# Antibody edits against cytochrome b-c1 complex subunit 6

The target was cytochrome b-c1 complex subunit 6 from the banana family, Musaceae, a component of mitochondrial respiratory complex III. The site comprised neighbouring helical surfaces and a connecting loop, and the binder was an antibody Fv. All structures and outcomes here were computed, and none was measured.

Target sequence: MADEEPVDPKQYLEETCKPKCVRPLRAYQACVERIKGDETGHKHCTGQYFDYWKCVDDCVALKLFVKLK

Starting design: VH: QVQLKESGPGLVAPSQSLSITCTVSGFSLTGYALNWVRQPPEKGLEWLGMIFDFGNISYNSALKSRLSITKDNSKSQVFLKMNSLQTDDTARYYCAMQSSSLTAAYWGQGTLVTVSA VL: NIMMTQSPSSLAVSAGEKVTMSCKSSQSLLGSWSKGNYLAWYQQKPGQSPKLLIYWGSNRASGVPDRFTGSGSGTDFTLTINSVQTEDLAVYYCHQLYDGSTFGGGTKLEIK

Backbone model:
Amino acid sequence: MADEEPVDPKQYLEETCKPKCVRPLRAYQACVERIKGDETGHKHCTGQYFDYWKCVDDCVALKLFVKLK
Amino acid sequence: QVQLKESGPGLVAPSQSLSITCTVSGFSLTGYALNWVRQPPEKGLEWLGMIFDFGNISYNSALKSRLSITKDNSKSQVFLKMNSLQTDDTARYYCAMQSSSLTAAYWGQGTLVTVSA
Amino acid sequence: NIMMTQSPSSLAVSAGEKVTMSCKSSQSLLGSWSKGNYLAWYQQKPGQSPKLLIYWGSNRASGVPDRFTGSGSGTDFTLTINSVQTEDLAVYYCHQLYDGSTFGGGTKLEIK
């Protein structure tokens, strides 16, 4: 018997999916480090941030679909 | 049931600082980016900056030297501070949340800030 | 910085007419990994906060009538309102989230 019983299945699946999205997370973190010294303010990591969350959300959507079948 | 509400000073004298609080209810700030956007009267939308759930911040480059965005996750609040206000900083200031999938966005009502002697 | 240019700046049409407005970005908004366009359209009615109409370049947000259609890819995007209603009087903004955030200057739609 599992020791956990999720209260919110979506939140539980998000935590399960985050370890599967290490590549986009590393790309985001690398971007943040790359622009750390930028004083112009023209450099951003918004695309990398949303790439990471798209990976997580795609994983969650797939797992929710499987559970509903 | 996501709700955002901006709370600010209304009237500010030139050269003073602006502080606005965005209070978020109905969910956690995790997995979202919170934006500050302003709109001068009869003009378009101008992005001010964004704070990510990881804590890093992106600012509009033209305004970066005058802006500070911070958050308090325990209170579900995000704060905007802008220094050295001038009359052309008069605008309605919005906070807006972008869902991580970009499929939804939530905007507050905005708070009017008038910069006048 | 990504520049967003909207045209026309304003237009007026009769109810029931088709409206098309343009948004151009100075750089491609198409994510090579995600294969999606980081482009949204917002509607702002007089006295109201902006409301999301279109996300990912072409997807209607929840509750948005199907007369609103987003199209285009890369640098060229179009919002079409197939049969304009009187309640569609608003300013329409395009919005990129690929590199920072930039709003277009807006297209004001009036009903004759």
């Amino acid at each position: 018997m599992a020791d956990e019983e999720p209260v919110d299945p979506k939140q539980y699946l998000e935590e399960t999916c985050k370890p599967k999205c290490v590549r986009p997370l590393r790309a985001y973190q690398a971007c943040v480090e790359r622009i750390k010294g930028d004083e112009t303010g023209h450099k951003h990591c918004t695309g990398q941030y949303f790439d990471y969350w798209k990976c997580v959300d795609d994983c969650v959507a797939l797992k929710l679909f499987v559970k509903l079948k | 049931q996501v709700q955002l509400k901006e709370s600010g000073p209304g009237l500010v004298a030139p050269s003073q600082s602006l502080s606005i609080t965005c209070t978020v209810s109905g969910f956690s700030l995790t997995g979202y980016a919170l934006n500050w956007v302003r709109q001068p009267p009869e003009k378009g939308l101008e992005w001010l900056g964004m704070i990510f759930d990881f804590g890093n911040i992106s600012y509009n480059s033209a305004l970066k030297s005058r802006l500070s965005i911070t958050k308090d996750n325990s209170k579900s609040q995000v704060f905007l501070k802008m220094n050295s206000l001038q009359t052309d900083d008069t605008a309605r200031y919005y906070c807006a949340m972008q869902s991580s999938s970009l499929t939804a966005a939530y905007w507050g009502q905005g708070t009017l800030v008038t910069v006048s002697a | 910085n990504i520049m967003m240019t909207q045209s026309p700046s304003s237009l007026a049409v009769s109810a029931g007419e088709k409206v098309t407005m343009s948004c151009k970005s100075s750089q491609s908004l198409l994510g090579s990994w995600s294969k999606g366009n980081y482009l949204a359209w917002y509607q702002q009615k007089p006295g109201q906060s902006p409301k999301l109409l279109i996300y990912w370049g072409s997807n209607r947000a929840s509750g948005v009538p199907d007369r609103f259609t987003g199209s285009g890819s890369g640098t060229d995007f179009t919002l079409t309102i197939n049969s304009v209603q009187t309640e569609d009087l608003a300013v329409y903004y395009c919005h990129q989230l690929y590199d920072g955030s930039t709003f277009g200057g807006g297209t004001k739609l009036e009903i004759k």

H: and L: mark the binder's heavy and light chains, and unprefixed residues belong to the target. Numbering is sequential along each chain, without an antibody numbering scheme.

## 1. L:p.Tyr98Phe

In CDR-L3, L:Tyr98 hydrogen-bonded to Thr46 and Gly47 through its backbone. Without its hydroxyl, predicted affinity was about the same, and the starting design was retained. L:Phe98 kept the Gly47 bond but lost the one to Thr46. The hydroxyl appeared dispensable here.

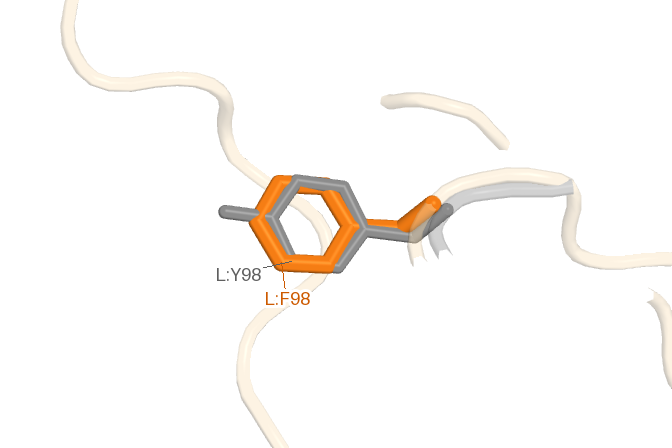
L:p.Tyr98Phe is shown with the old side chain gray and the new one orange; target residues, blue in these close-ups, were too distant to draw. Throughout, dashed lines are the polar contacts of just the one model drawn; the description keeps to bonds found in a majority of the models.

## 2. H:p.Phe52Leu

The ring of H:Phe52, in CDR-H2, rested against Thr46 and Tyr49. Predicted affinity hardly moved, so the edit was dropped. Leucine reached only Tyr49, suggesting that this position did not require an aromatic ring.

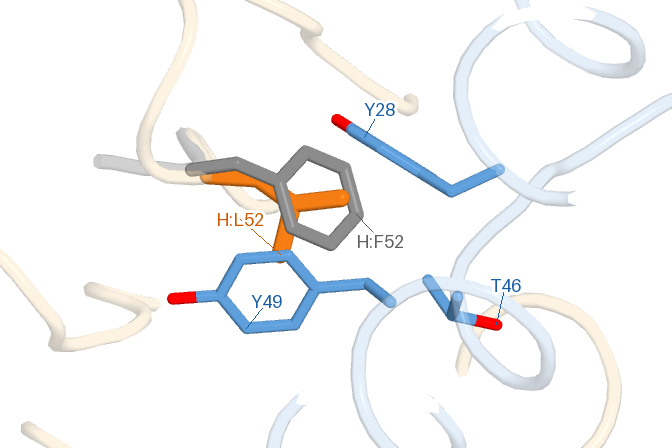
H:p.Phe52Leu is shown with Tyr28, Thr46 and Tyr49.

## 3. H:p.Phe52Asp / H:p.Ser100Pro

H:Phe52 lay against Thr46 and Tyr49, while H:Ser100 in CDR-H3 touched Trp53 and hydrogen-bonded to Asp57. Predicted affinity increased, making this mutant the best design so far.

H:Asp52 stayed against Tyr49 and gained a hydrogen bond to Tyr28. H:Pro100 kept Trp53 but gave up the Asp57 bond. A carboxylate suits a tyrosine hydroxyl, and proline may have stiffened the loop, but neither edit could be credited alone.

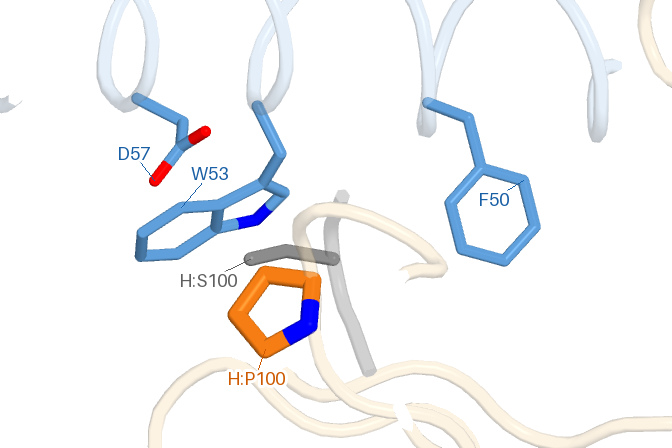
H:p.Ser100Pro is shown with Phe50, Trp53 and Asp57.

## 4. H:p.Asp53Ile / H:p.Pro100Phe

H:Asp53 in CDR-H2 hydrogen-bonded to Tyr49, and H:Pro100 leaned on Trp53. Predicted affinity decreased sharply, and the pair was rejected. No reliable binding arrangement emerged. Losing a polar partner for Tyr49 or crowding Trp53 could each have contributed.

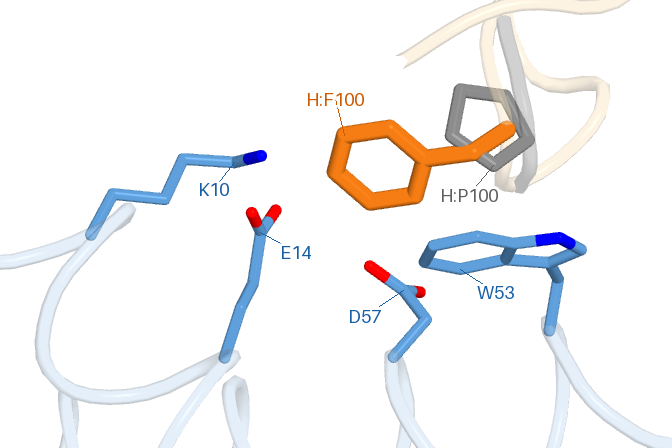
H:p.Pro100Phe is shown with Lys10, Glu14, Trp53 and Asp57.

## 5. H:p.Tyr59Ser / L:p.Gly100Lys

H:Tyr59 in CDR-H2 grazed Gly41 and His44, and the backbone of L:Gly100 in CDR-L3 bonded to Thr46. A large decrease in predicted affinity ruled this mutant out. The complex could not be modelled with confidence. Lysine may have fitted poorly beside the target's loop, although the tyrosine's removal could also have mattered.

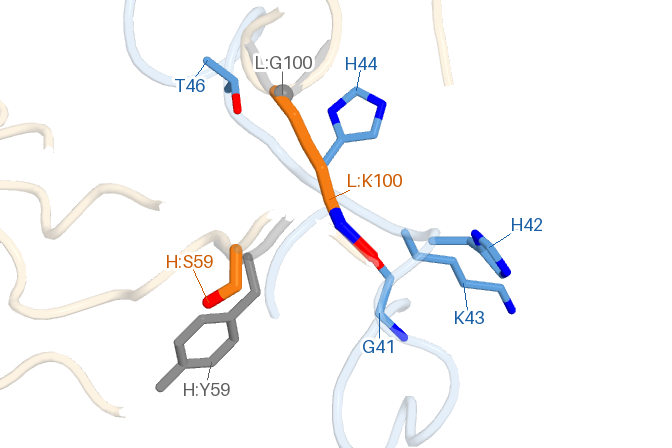
L:p.Gly100Lys and H:p.Tyr59Ser are shown with the stretch from Gly41 to His44 and with Thr46.

## 6. H:p.Tyr32Phe / H:p.Leu102Phe / L:p.Tyr38Val / L:p.Gly100Leu

H:Tyr32 in CDR-H1 brushed Tyr49. H:Leu102 in CDR-H3 and L:Tyr38 in CDR-L1 both met Phe50, the tyrosine also bonding to Asp51, and L:Gly100 bonded to Thr46. Predicted affinity decreased, and none of these edits was kept.

H:Phe32 had no consistent contact, while H:Phe102 and L:Val38 still met Phe50. The CDR-L1 backbone took over bonding to Asp51. L:Leu100 kept its Thr46 bond and reached His44, but heavy-chain contacts with His42 and Thr46 disappeared. Leucine may have displaced this region, though no edit was isolated.

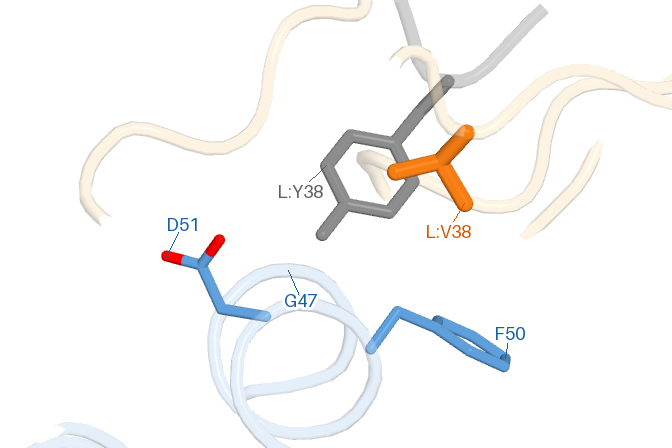
L:p.Tyr38Val is shown with Gly47, Phe50 and Asp51.

## 7. L:p.Trp33Tyr

L:Trp33 in CDR-L1 covered Arg23, Pro24 and Asp51. The edit left predicted affinity essentially unchanged and was set aside. Tyrosine held Pro24 and Asp51 and traded Arg23 for Cys55, so a smaller ring seemed sufficient.

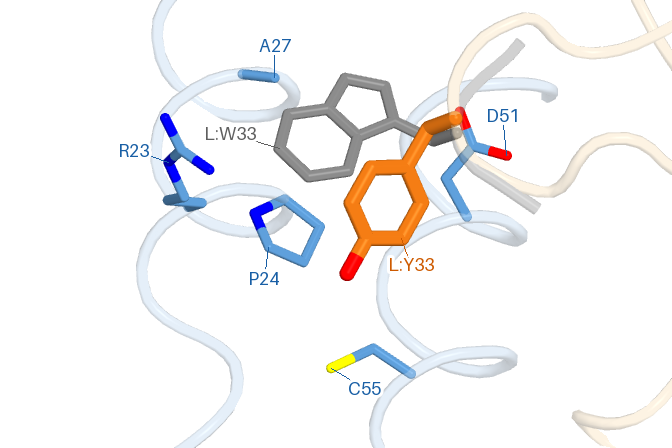
L:p.Trp33Tyr is shown with Arg23, Pro24, Ala27, Asp51 and Cys55.

## 8. H:p.Gly31Ser / L:p.Tyr38Ile

H:Gly31 in CDR-H1 skimmed Tyr49 and Trp53, while L:Tyr38 touched Phe50 and bonded to Asp51. Predicted affinity held steady, and the best design so far stood.

H:Ser31 made no lasting contact, and L:Ile38 sat against Gly47 and Phe50. The backbone from L:Ser32 to L:Ser34 bonded to Asp51, plausibly compensating for the missing hydroxyl.

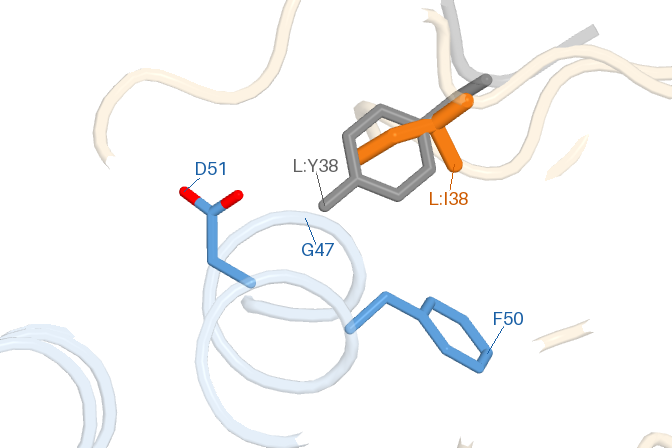
L:p.Tyr38Ile is shown with Gly47, Phe50 and Asp51.

## 9. H:p.Gly31Thr / H:p.Phe54Tyr

H:Gly31 lay at the edge of Tyr49 and Trp53, and H:Phe54 in CDR-H2 nestled among Tyr28, Tyr49 and Tyr52. This mutant was discarded after a steep decrease in predicted affinity. Its placement on the target was uncertain. Serine had been tolerated at H:31, so threonine's branching was one possible cause, and the added hydroxyl at H:54 another.

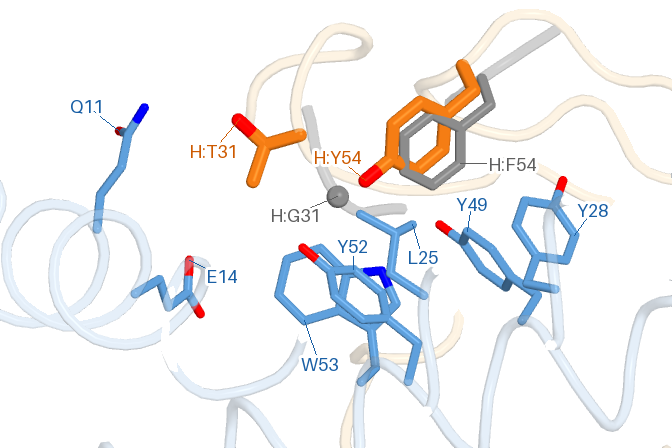
H:p.Phe54Tyr and H:p.Gly31Thr are shown with target residues including Tyr28, Tyr49, Tyr52 and Trp53.

## 10. L:p.Gly100Arg

L:Gly100 contributed a backbone hydrogen bond to Thr46. Predicted affinity decreased greatly, and glycine was retained. No dependable model of the complex resulted. Together with the lysine and leucine mutants, this single edit suggested that the position tolerated bulk poorly, especially long, positively charged side chains.

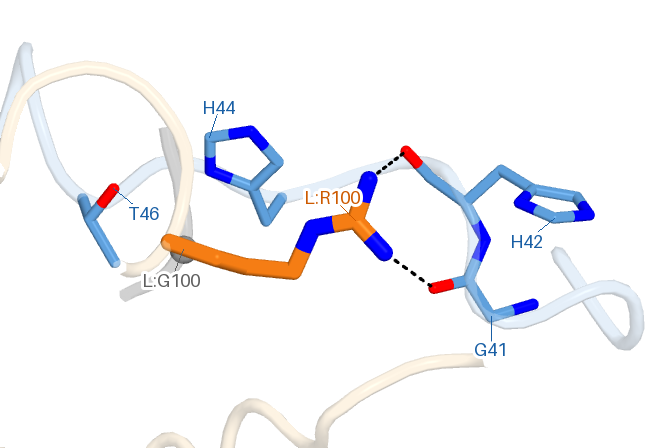
L:p.Gly100Arg is shown with Gly41, His42, His44 and Thr46.

## 11. H:p.Leu102Phe

H:Leu102 made hydrophobic contact with Phe50. There was no appreciable change in predicted affinity, so leucine stayed. Phenylalanine also met Phe50, but L:Leu97 lost touch with that ring and L:Trp33 with Arg23. The extra bulk apparently redistributed packing without improving it.

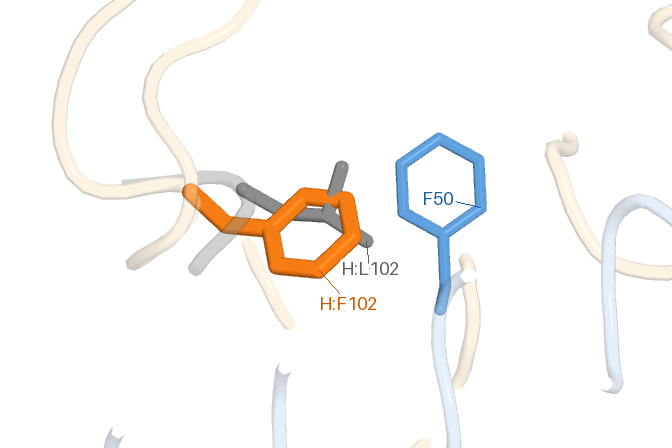
H:p.Leu102Phe is shown with Phe50.

## 12. H:p.Gly31Ile / H:p.Phe54Leu

H:Gly31 bordered Tyr49 and Trp53, and H:Phe54 occupied the cluster of Tyr28, Tyr49 and Tyr52. The pair caused a large decrease in predicted affinity and was abandoned. No trustworthy contacts could be assigned. As in mutant 9, a branched residue at H:31 may have been too bulky, but the lost aromatic ring was also a candidate.

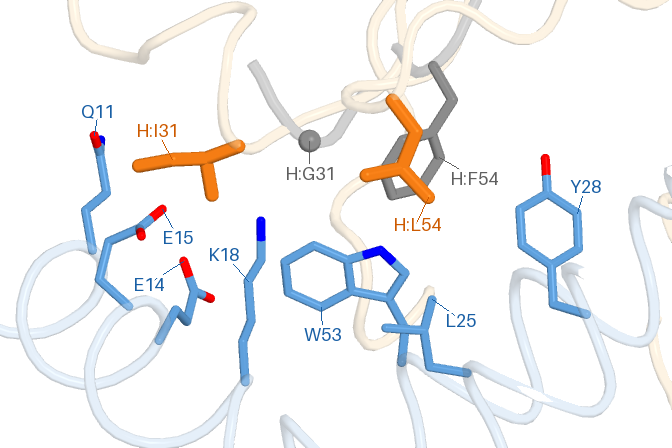
H:p.Phe54Leu and H:p.Gly31Ile are shown with target residues including Leu25, Tyr28 and Trp53.

## 13. H:p.Pro100Ile

H:Pro100 rested against Trp53. With isoleucine, predicted affinity decreased, so proline remained. H:Ile100 reached both Tyr49 and Trp53, but neighbouring H:Ser101 lost Asp57. Proline's compact ring may have shaped the loop better than a larger hydrophobe could, which would also fit mutant 4.

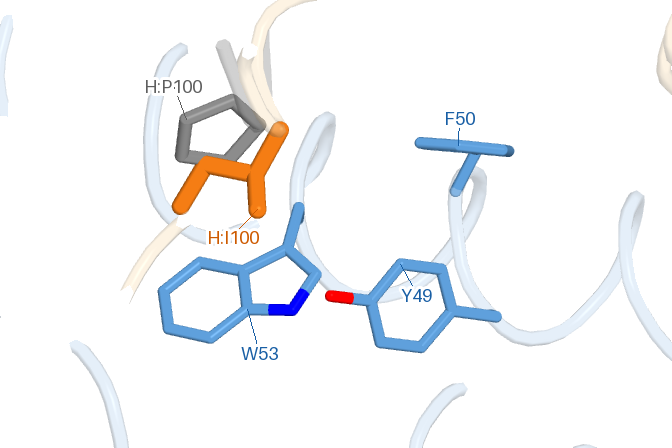
H:p.Pro100Ile is shown with Tyr49, Phe50 and Trp53.

## 14. L:p.Asp99His

L:Asp99 in CDR-L3 made only glancing contact with His42, His44 and Thr46. Predicted affinity increased, and this mutant became the best design so far.

Histidine itself only brushed His44 and Thr46, so its own contacts explained little. Elsewhere, L:Tyr98 gained packing against Gly47 and a bond to Asp51, and framework residue H:Lys64 bonded to the Asp38 backbone. Removing a negative charge may have helped the binder settle against a site containing several acidic residues.

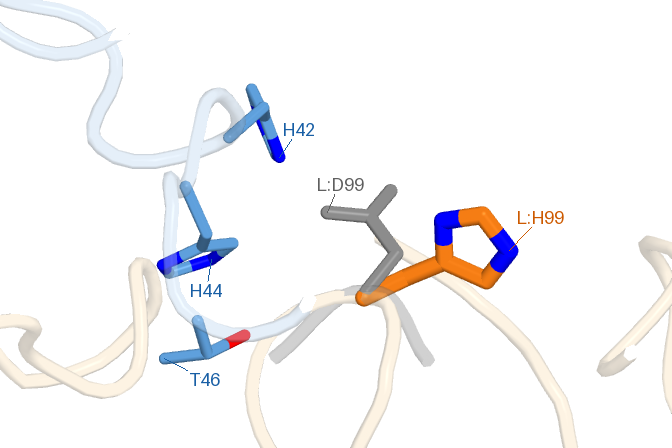
L:p.Asp99His is shown with His42, His44 and Thr46.

## 15. H:p.Ala33Val / H:p.Asp53Thr / L:p.Trp33Tyr / L:p.Tyr38Ile

H:Ala33 in CDR-H1 touched Tyr49, to which H:Asp53 hydrogen-bonded. L:Trp33 covered Arg23, Pro24 and Asp51, and L:Tyr38 engaged Phe50 and Asp51. An increase in predicted affinity carried all four edits into the best design so far.

H:Val33 spanned Tyr49 and Phe50, and H:Thr53 bonded to Tyr49 through both backbone and side chain. L:Tyr33 added Ala27 and a backbone bond to Asp51, while L:Ile38 met Gly47 and Phe50. Fuller hydrophobic packing with preserved polar partners was a plausible cause. The light-chain edits had appeared in neutral mutants, but the different background left individual credit unresolved.

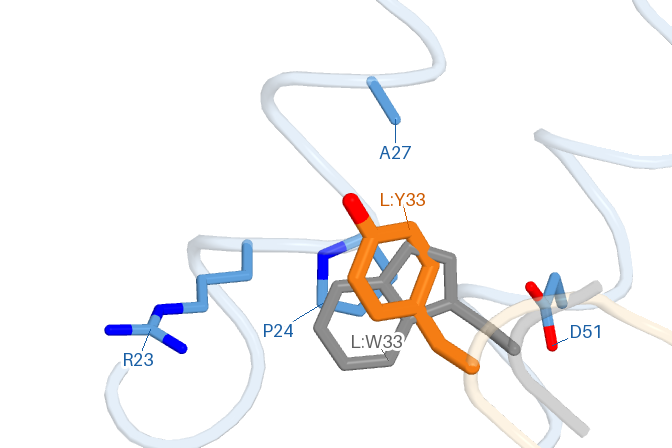
L:p.Trp33Tyr is shown with Arg23, Pro24, Ala27 and Asp51.

## 16. L:p.Ile38Leu

L:Ile38 lay against Gly47 and Phe50. The isomer gave similar predicted affinity and was not adopted. Leucine kept only Phe50, and H:Met50 lost contact with that ring. The exact branching at L:38 seemed to matter little.

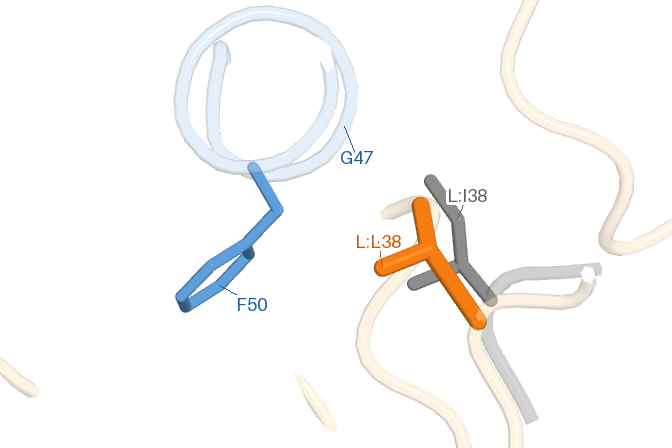
L:p.Ile38Leu is shown with Gly47 and Phe50.

## 17. L:p.Gly31Ala / L:p.Tyr33Leu / L:p.Ile38Phe / L:p.Leu97Tyr

In CDR-L1, L:Gly31 grazed Asp51, L:Tyr33 spanned Arg23, Pro24, Ala27 and Asp51, and L:Ile38 met Gly47 and Phe50. L:Leu97 in CDR-L3 touched Phe50 and bonded to Thr46 through its backbone. Predicted affinity remained level, and the edits were not carried forward.

L:Ala31 stayed peripheral, L:Leu33 kept only Pro24, and L:Tyr97 held Phe50 without the Thr46 bond. L:Phe38 added contact with Asp51, perhaps offsetting some of these losses.

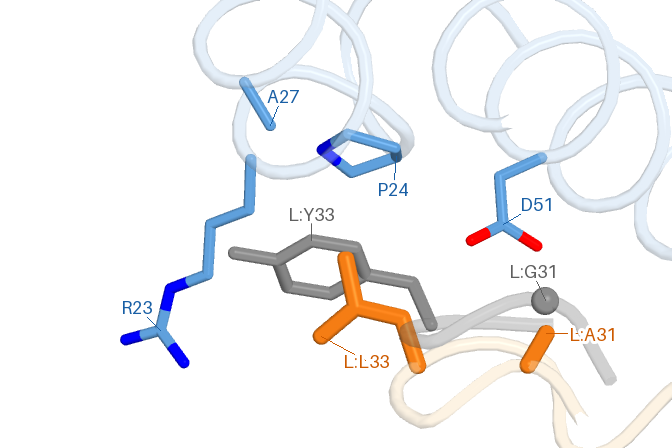
L:p.Tyr33Leu and L:p.Gly31Ala are shown with Arg23, Pro24, Ala27 and Asp51.

## 18. H:p.Phe54Tyr / L:p.Tyr33Ile

H:Phe54 contacted Leu25, Tyr28, Tyr49 and Tyr52, while L:Tyr33 lay across Arg23, Pro24, Ala27 and Asp51. Predicted affinity was comparable, leaving the best design so far in place.

H:Tyr54 retained Tyr28 and Tyr49, and L:Ile33 kept Arg23, Pro24 and the backbone bond to Asp51. Tolerance of tyrosine here pointed toward H:Thr31 as the problem in mutant 9, although the backgrounds differed.

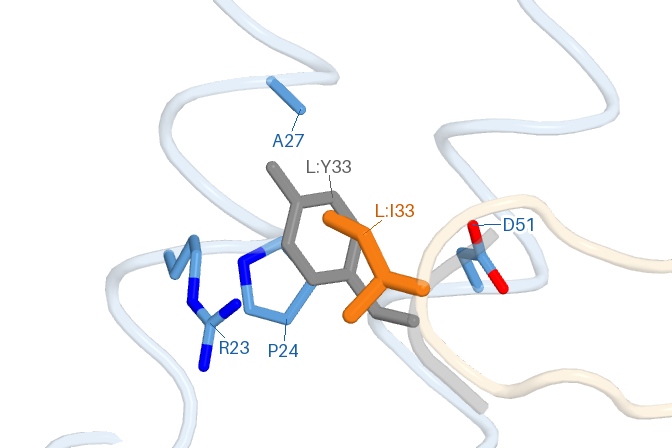
L:p.Tyr33Ile is shown with Arg23, Pro24, Ala27 and Asp51.

## The resulting design

Mutant 15 was the best overall, with a confidently modelled interface and a large increase in predicted affinity over the start. It carried H:p.Ala33Val / H:p.Phe52Asp / H:p.Asp53Thr / H:p.Ser100Pro / L:p.Trp33Tyr / L:p.Tyr38Ile / L:p.Asp99His.

Final sequence: VH: QVQLKESGPGLVAPSQSLSITCTVSGFSLTGYVLNWVRQPPEKGLEWLGMIDTFGNISYNSALKSRLSITKDNSKSQVFLKMNSLQTDDTARYYCAMQSPSLTAAYWGQGTLVTVSA VL: NIMMTQSPSSLAVSAGEKVTMSCKSSQSLLGSYSKGNILAWYQQKPGQSPKLLIYWGSNRASGVPDRFTGSGSGTDFTLTINSVQTEDLAVYYCHQLYHGSTFGGGTKLEIK

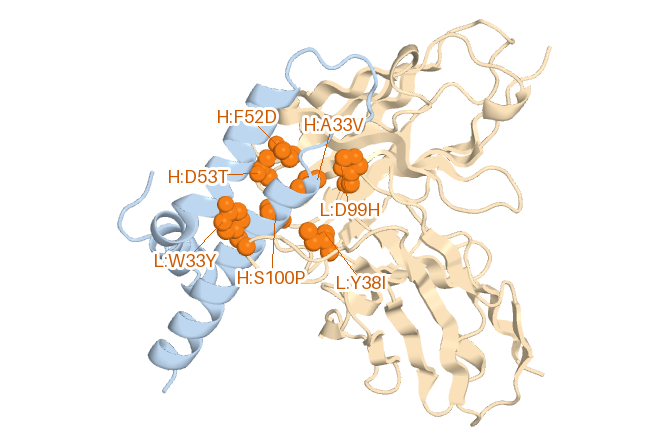
The whole complex is shown with the target pale blue, the binder pale orange and side chains that differ from the start as orange spheres.

## What the predictions favored

The modelled interface centred on the target's aromatic residues. Around Phe50, the predictions favored hydrophobic side chains at H:33, H:102, L:38 and L:97, with no evident reward for larger rings. For Tyr28 and Tyr49, they favored combining an aromatic residue at H:54 with small hydrogen-bonding partners such as H:Asp52, H:Thr53 and H:Asn56. Proline was preferred at H:100, against Trp53.

On the light-chain side, CDR-L1 could satisfy Asp51 through its backbone, and L:33 accepted aromatic or aliphatic residues beside Pro24. CDR-L3 backbone bonds held Thr46 and Gly47, with histidine favored over aspartate at L:99 and glycine preferred at L:100.

The predictions argued most directly against arginine at L:100 and isoleucine at H:100. Combined edits also cautioned, less certainly, against other bulky residues at those positions, branched residues at H:31 and a nonpolar side chain at H:53.